# A nanobody against bacterial acyl carrier protein

We started from a 122-residue nanobody, seated against a mostly helical face of a bacterial acyl carrier protein. Every structure and binding effect here was predicted by a model, and none should be taken as an experimental finding.

The target sequence: MDRSKLLEQVVDVIADTLSVKKEAINEDTNLVDDIQVDSLDMVDLVLAIEQEFGIEIKDEDITPDIKTIKDVVELLEKYLKI

The starting nanobody: QVQLQESGGGLVQAGGSLRLSCAASGNIFRIYFMGWYRQAPGKERELVAGIFISGTIDYADSVKGRFTISRDNAKNTVYLQMNSLKPEDTAVYYCAVAVLKSLGGRRTKSYWGQGTQVTVSS

The predicted pose of the binder on its target:
Amino acid sequence: MDRSKLLEQVVDVIADTLSVKKEAINEDTNLVDDIQVDSLDMVDLVLAIEQEFGIEIKDEDITPDIKTIKDVVELLEKYLKI
Amino acid sequence: QVQLQESGGGLVQAGGSLRLSCAASGNIFRIYFMGWYRQAPGKERELVAGIFISGTIDYADSVKGRFTISRDNAKNTVYLQMNSLKPEDTAVYYCAVAVLKSLGGRRTKSYWGQGTQVTVSS
Repeated sequence: MDRSKLLEQVVDVIADTLSVKKEAINEDTNLVDDIQVDSLDMVDLVLAIEQEFGIEIKDEDITPDIKTIKDVVELLEKYLKI
Repeated sequence: QVQLQESGGGLVQAGGSLRLSCAASGNIFRIYFMGWYRQAPGKERELVAGIFISGTIDYADSVKGRFTISRDNAKNTVYLQMNSLKPEDTAVYYCAVAVLKSLGGRRTKSYWGQGTQVTVSS
């Protein structure tokens, strides 16, 4: 799976989970500043990513340090070993 | 069914202290987040402080240095120690948790306390 396709899938999951228009988000979008994701939304997003991509995200990665869509993609690349 | 029992709110003079507590009980397999939000009249609800399952703590800038969040994992309880209280801290404070209810379904659900009033007089 190339990165462009992965990014598209991540954007789709985020838009669906947070009820945001996917046309309004891109790789540089800040989850907190631009789409007002709070701590509870972050947990929902992490688990939605787990389910979509069939991975198990470790407790230590479930943190408020994930700030942008790019950060989500990079975390996902780590678990998918790409 | 998850239930949240909040306590510790009330009326206090500026410069005073209060300690909030919130105990989660019921059908809980795992807690991913516990924290406190607040809402003042005419304002949007905002995160005050939270603890993630990772142990990472997030504080609103307006409370850093004055408020301390802690938890007791054995009791599924979160505490908010509020020191050096200001009139601006007046709000209804809500306990919030994100939980996984069962091992077989990896779905979180968020639960909210009924809210407790904190009033800080000048």

Numbering runs sequentially along each chain, without a special antibody scheme.

The target presented a hydrophobic patch, Leu40, Val43, Leu47 and Ile62, bordered by acidic residues. From the nanobody's CDR1, Tyr32 and Phe33 covered that patch, while Arg30 formed a salt bridge to the target's Asp59. CDR2, from Phe52 to Asp58, lay along target residues 59 to 64. In CDR3, Ala98 and Thr108 rested on the target's Val43, Thr108 hydrogen-bonded to its Asp44, and Arg106 paired with its Glu50. The framework helped too, with Tyr37 and Trp112 against the target's Leu40.

All mutations were in the nanobody. Each mutant was built on, and compared with, the best design so far, which I'll call the current lead.

## The acidic rim and the loops that met it

The I53S mutant was predicted to lose affinity. Ile53 had packed against the target's Asp59 and Ile62, whereas serine only hydrogen-bonded to Asp59. Arg30's salt bridge and Ser54's contacts also disappeared. New hydrogen bonds elsewhere did not compensate, suggesting that isoleucine's bulk helped seat this edge.

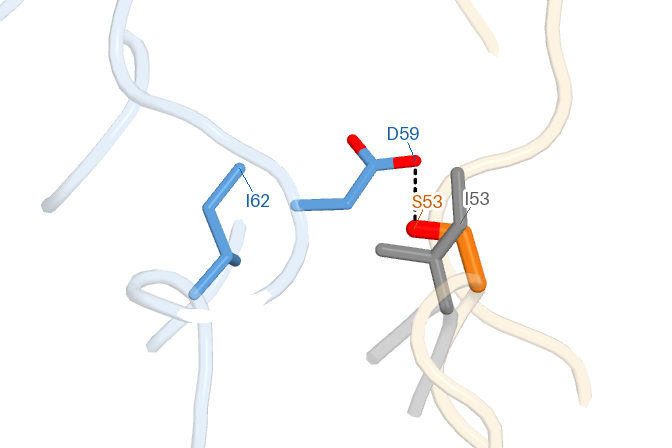
I53S beside Asp59 and Ile62, with the old side chain gray, the new one orange and target residues blue. These views use one predicted model apiece and draw its polar contacts as dashes; the text counts only contacts that most of the models share.

For R30N, predicted binding went down. Asparagine, shorter and uncharged, made no lasting contact where arginine had reached the target's Asp59, and Thr108 came off the target's Val43. The lost charge pair was the likely cost.

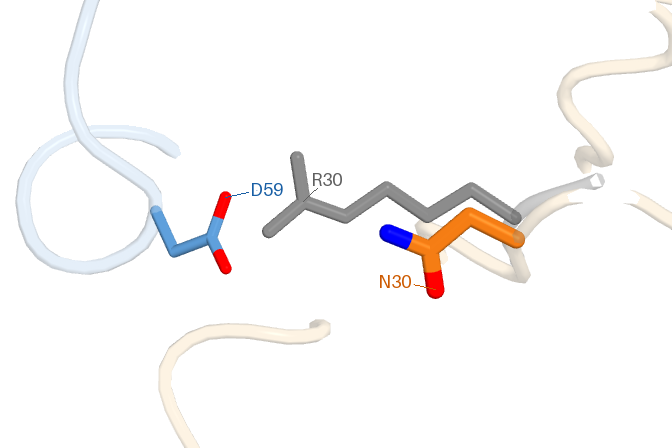
R30N with the target's Asp59.

With F33Y, F52L, A98G and R106N together, modelled binding was greatly weakened. The original residues had spanned the site, from the target's Ser39 and Leu40 to its Pro64 and Glu50. The mutant could not be placed reliably, so I can't single out a mutation.

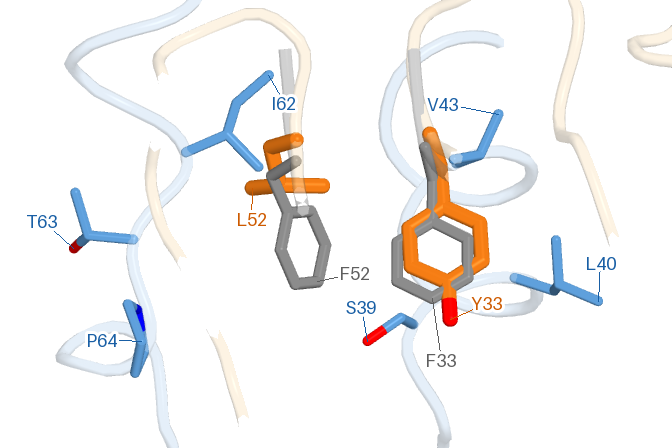
F52L and F33Y with target residues including Leu40, Val43 and Pro64.

Then came I53R, T56W, R106N and T108W, and the prediction was far worse. Large side chains replaced residues that had fitted against the target's Ile62, Pro64 and Val43, and the partner for its Glu50 was removed. Crowding was plausible, but there was no dependable structure to check.

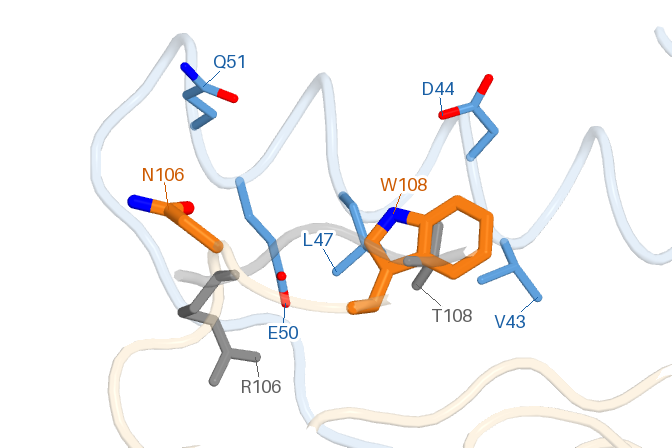
T108W and R106N with the target's Val43, Asp44, Leu47 and Glu50.

## Around the target's Leu40 and Asp44

The S110H mutant was expected to gain affinity. In CDR3, Ser110 had only grazed the target's Leu40. Histidine packed against that leucine and hydrogen-bonded to the target's Asp44, although Phe52 lost touch with its Ile62. A ring carrying polar nitrogens seemed well suited to a spot where a hydrocarbon side chain adjoined a carboxylate. This became the current lead.

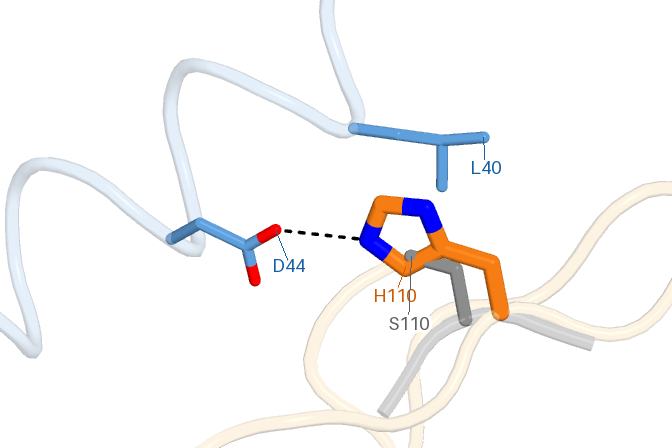
S110H with the target's Leu40 and Asp44.

For Y32F, F52H, S54R and T56L, computed binding fell steeply. Tyr32 had covered the hydrophobic patch, Phe52 and Thr56 had met the target's Pro64, and Ser54 had hydrogen-bonded to the backbone of its Ile62. No trustworthy arrangement emerged to show which change mattered.

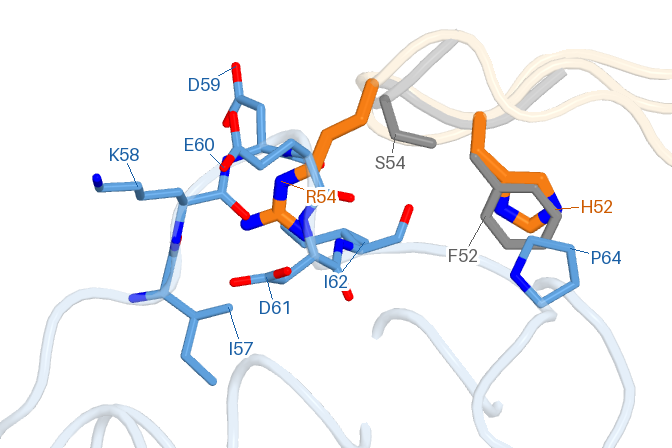
S54R and F52H, overlaid on the earlier pose, near target residues Asp59, Glu60, Ile62 and Pro64.

Y32W, F33R, F52G and A98G left predicted binding much weaker than the current lead's. Together they enlarged one aromatic residue, replaced another with a charge and deleted a third. That probably spoiled the cover over the target's Leu40 and Val43, though the complex was too uncertain to say.

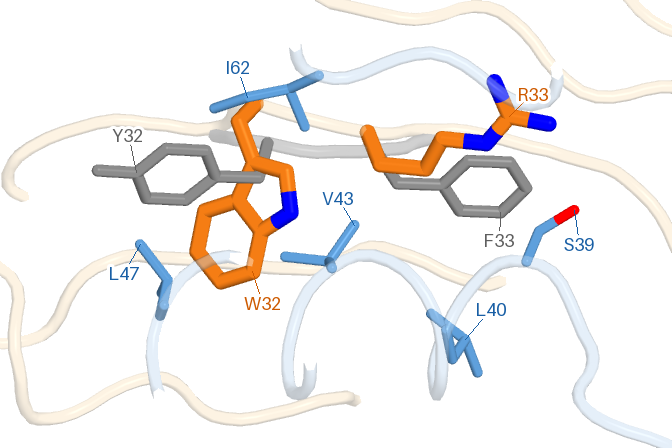
Y32W and F33R, overlaid on the earlier pose, with the target's Leu40, Val43, Leu47 and Ile62.

On D58P, A96S, V97P and T108Q, the model's call was far worse, with no convincing placement. Apart from Thr108, bonded to the target's Asp44, these residues had hardly met the target. Proline restricts the backbone and removes its hydrogen-bond donor, so the trouble may have lain in the nanobody's own shape.

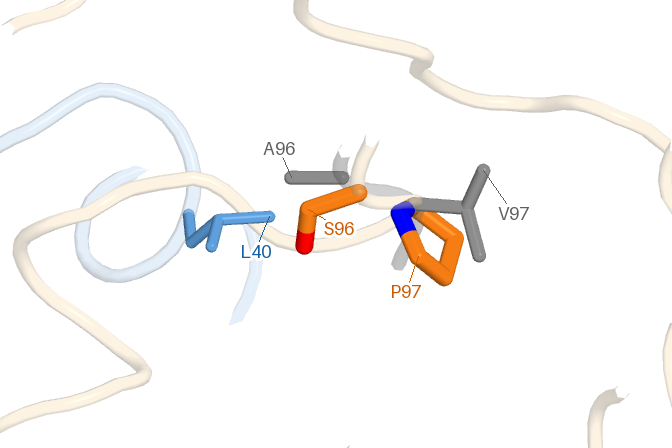
V97P and A96S, overlaid on the earlier pose, near the target's Leu40.

The L103P mutant was predicted to keep about the same affinity. Neither leucine nor proline made steady contact from this part of CDR3, and Asp58's added packing on the target's Pro64 brought no clear benefit. The current lead stayed.

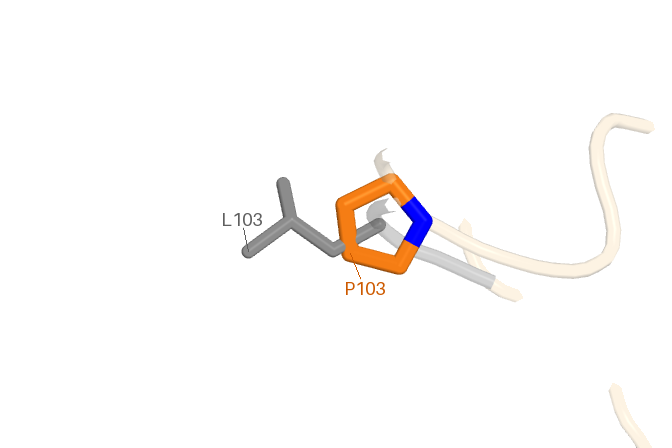
L103P, with no target residue close enough to draw.

With H110I, modelled binding moved downward. Isoleucine still packed on the target's Leu40 but could not hydrogen-bond to its Asp44, and Thr108 lost its bond to that aspartate too. Despite contacts gained elsewhere, hydrophobic packing alone apparently could not replace histidine.

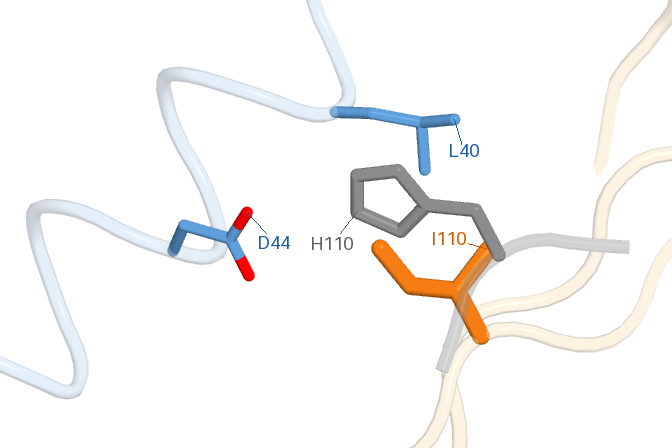
H110I with the target's Leu40 and Asp44.

## The hydrophobic patch and its borders

Y32E weakened predicted binding. Tyrosine had spanned the target's Val43, Leu47 and Ile62, while glutamate reached only Val43. The nanobody shifted, giving Arg106 a salt bridge to the target's Glu52 but breaking Arg30's to its Asp59. A negative charge was probably a poor match for a nonpolar patch bordered by acids.

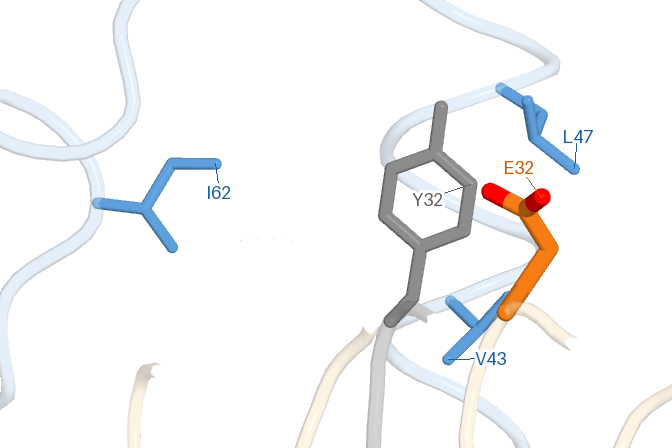
Y32E with the target's Val43, Leu47 and Ile62.

For F33S, I53H, A96V and H110K, the computed verdict was much worse. These replaced Phe33 and His110, both against the target's Leu40, and Ile53 against its Ile62. Lysine might in principle have suited the target's Asp44, but no reliable complex formed in the model.

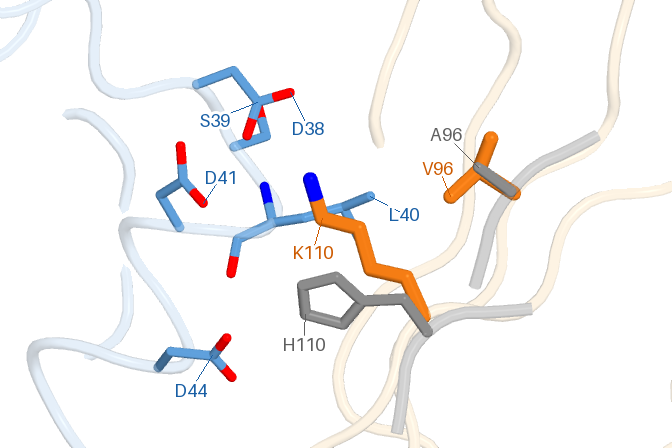
H110K and A96V, overlaid on the earlier pose, near the target's Asp38, Leu40, Asp41 and Asp44.

The mutant with F33L, R106Y, T108K and H110V was expected to lose a great deal of affinity. Yet Leu33 kept phenylalanine's contacts and added the target's Val43, while Lys108 formed a salt bridge to its Asp44. Tyr106 stayed marginal, as Arg106 had become by then. Val110 lacked histidine's hydrogen bond, echoing H110I, but the contacts did not explain so large a drop.

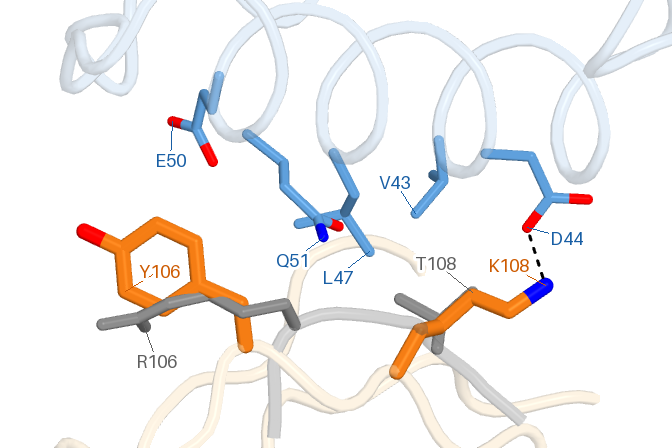
T108K and R106Y with the target's Val43, Asp44, Leu47 and Glu50.

For R30N, F52L, S54N and R106W, the predicted direction was sharply down, and the mutant's position was unresolved. R30N had already done harm alone by this measure. Here it came with changes to Phe52 and Ser54, which had held the target's loop around Ile62 and Pro64, and their share could not be separated.

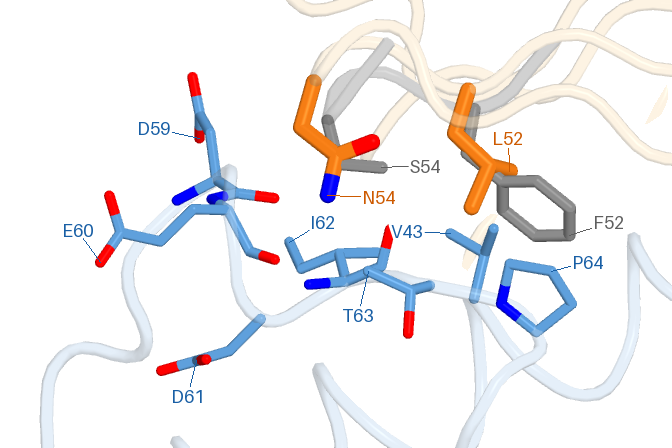
F52L and S54N, overlaid on the earlier pose, with the target's Val43, Glu60, Ile62 and Pro64.

R30P, Y32I, I53W and S54F severely weakened modelled binding. The original residues had all met the target's Asp59 or Ile62. Proline could not form the salt bridge, nor could phenylalanine replace serine's hydroxyl, though without a credible pose these remained possible explanations.

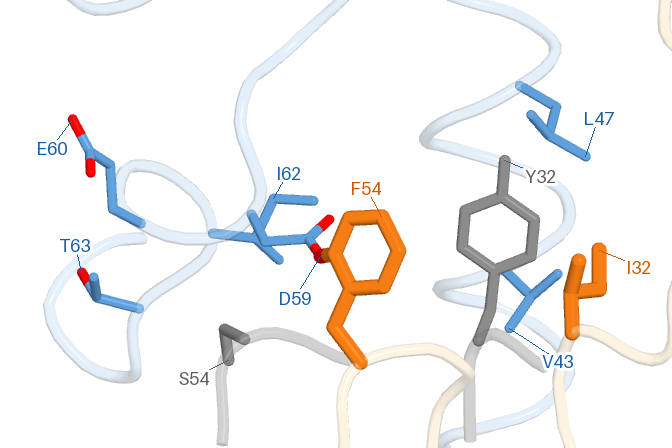
Y32I and S54F with the target's Val43, Leu47, Glu60 and Ile62.

## CDR1 near the target's Ser39, and the CDR3 loop

On F33Y, T56S, R106K and T108A, the prediction was better. Tyr33 kept phenylalanine's packing on the target's Ser39 and Leu40. Ser56 touched its Thr63 as well as Pro64, and Lys106 settled against its Gln51. Ala108 gave up the bond to the target's Asp44, while His110 gained one to the backbone of Leu40. Tyr37 lost its hydrogen bond to the target's Asp38, and Phe52 left its Val43.

No single mutation could take the credit, and the whole set passed into the current lead. Notice that F33Y had also appeared in a much poorer combination, so a group's result said little about any one member.

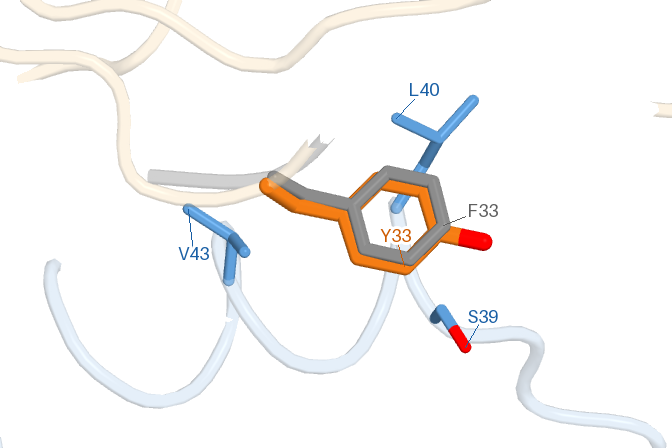
F33Y with the target's Ser39, Leu40 and Val43.

The Y33N mutant was predicted to bind less tightly. Asparagine kept contact with the target's Ser39 but not its Leu40. His110 lost its backbone bond, and Ile53 came off the target's Ile62. Tyr37 packed more extensively, but position 33 evidently needed a larger side chain to cover the leucine.

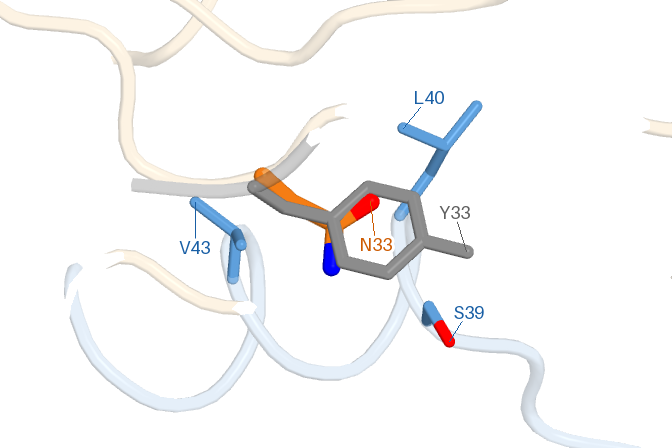
Y33N with the target's Ser39, Leu40 and Val43.

With K101P, computed binding went up. Neither residue made steady contact with the target, but the framework's Tyr37 regained its hydrogen bond and packing with the target's Asp38. Proline may have steadied CDR3, although the contacts did not establish a cause. This became the current lead.

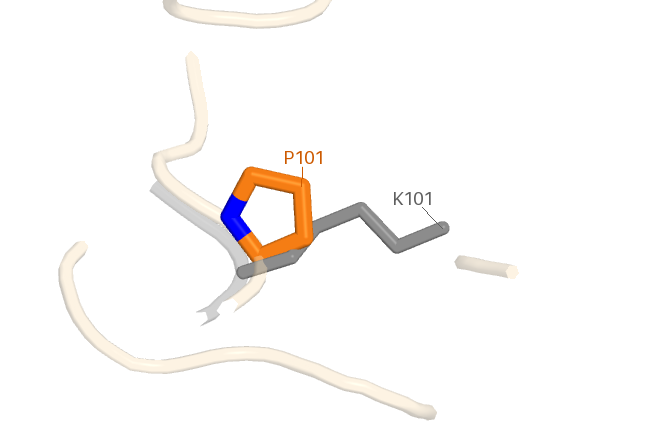
K101P, with no target residue close enough to draw.

R107S left predicted binding essentially unchanged. Arginine and serine both merely brushed the target's Leu47, so the positive charge seemed to contribute little. The mutation was not kept.

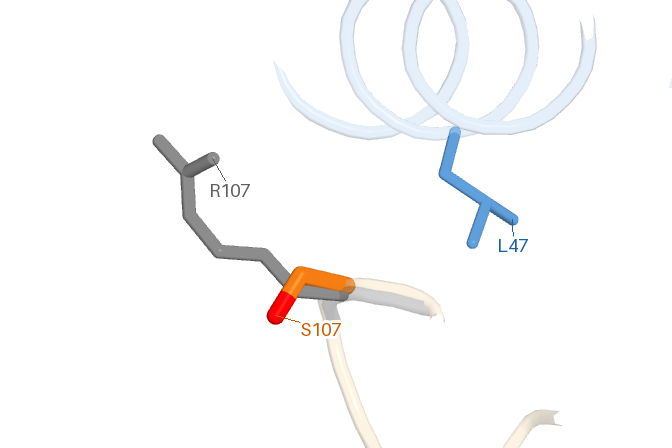
R107S with the target's Leu47.

## What this target wants

The best design overall carried F33Y, T56S, K101P, R106K, T108A and S110H. It was predicted to bind far better than the start, with a confidently modelled interface.

Its sequence: QVQLQESGGGLVQAGGSLRLSCAASGNIFRIYYMGWYRQAPGKERELVAGIFISGSIDYADSVKGRFTISRDNAKNTVYLQMNSLKPEDTAVYYCAVAVLPSLGGKRAKHYWGQGTQVTVSS

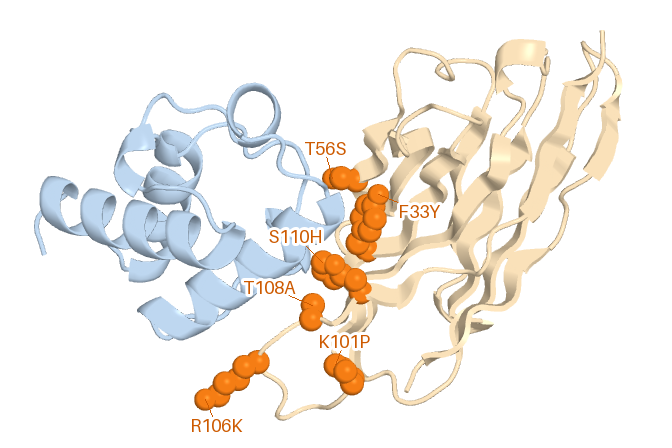
The whole final complex, with the target pale blue, the nanobody pale orange and side chains that differ from the start as orange spheres.

The predictions favored aromatic cover for the hydrophobic patch: the nanobody's Tyr32 over the target's Val43, Leu47 and Ile62, and tyrosine or phenylalanine at 33 over its Leu40. At nanobody position 110, they favored histidine, which could both pack on Leu40 and hydrogen-bond to Asp44.

Along the acidic rim, they favored arginine at nanobody position 30 for the target's Asp59, with hydrophobic isoleucine at 53 nearby. Phe52, Ser54 and Ser56 held the neighboring target loop, while Tyr37, Ala98 and Trp112 supported the patch and its border, though none of these was tested alone. Away from the contacts, proline was favored at 101 and merely tolerated at 103.

The predictions argued against a negative charge at nanobody position 32, small polar residues at 33 or 53, an uncharged asparagine at 30, and a purely hydrophobic side chain at 110. They also discouraged replacing several anchoring residues at once with very different shapes or chemistry, and a new salt bridge was no guarantee of stronger predicted binding.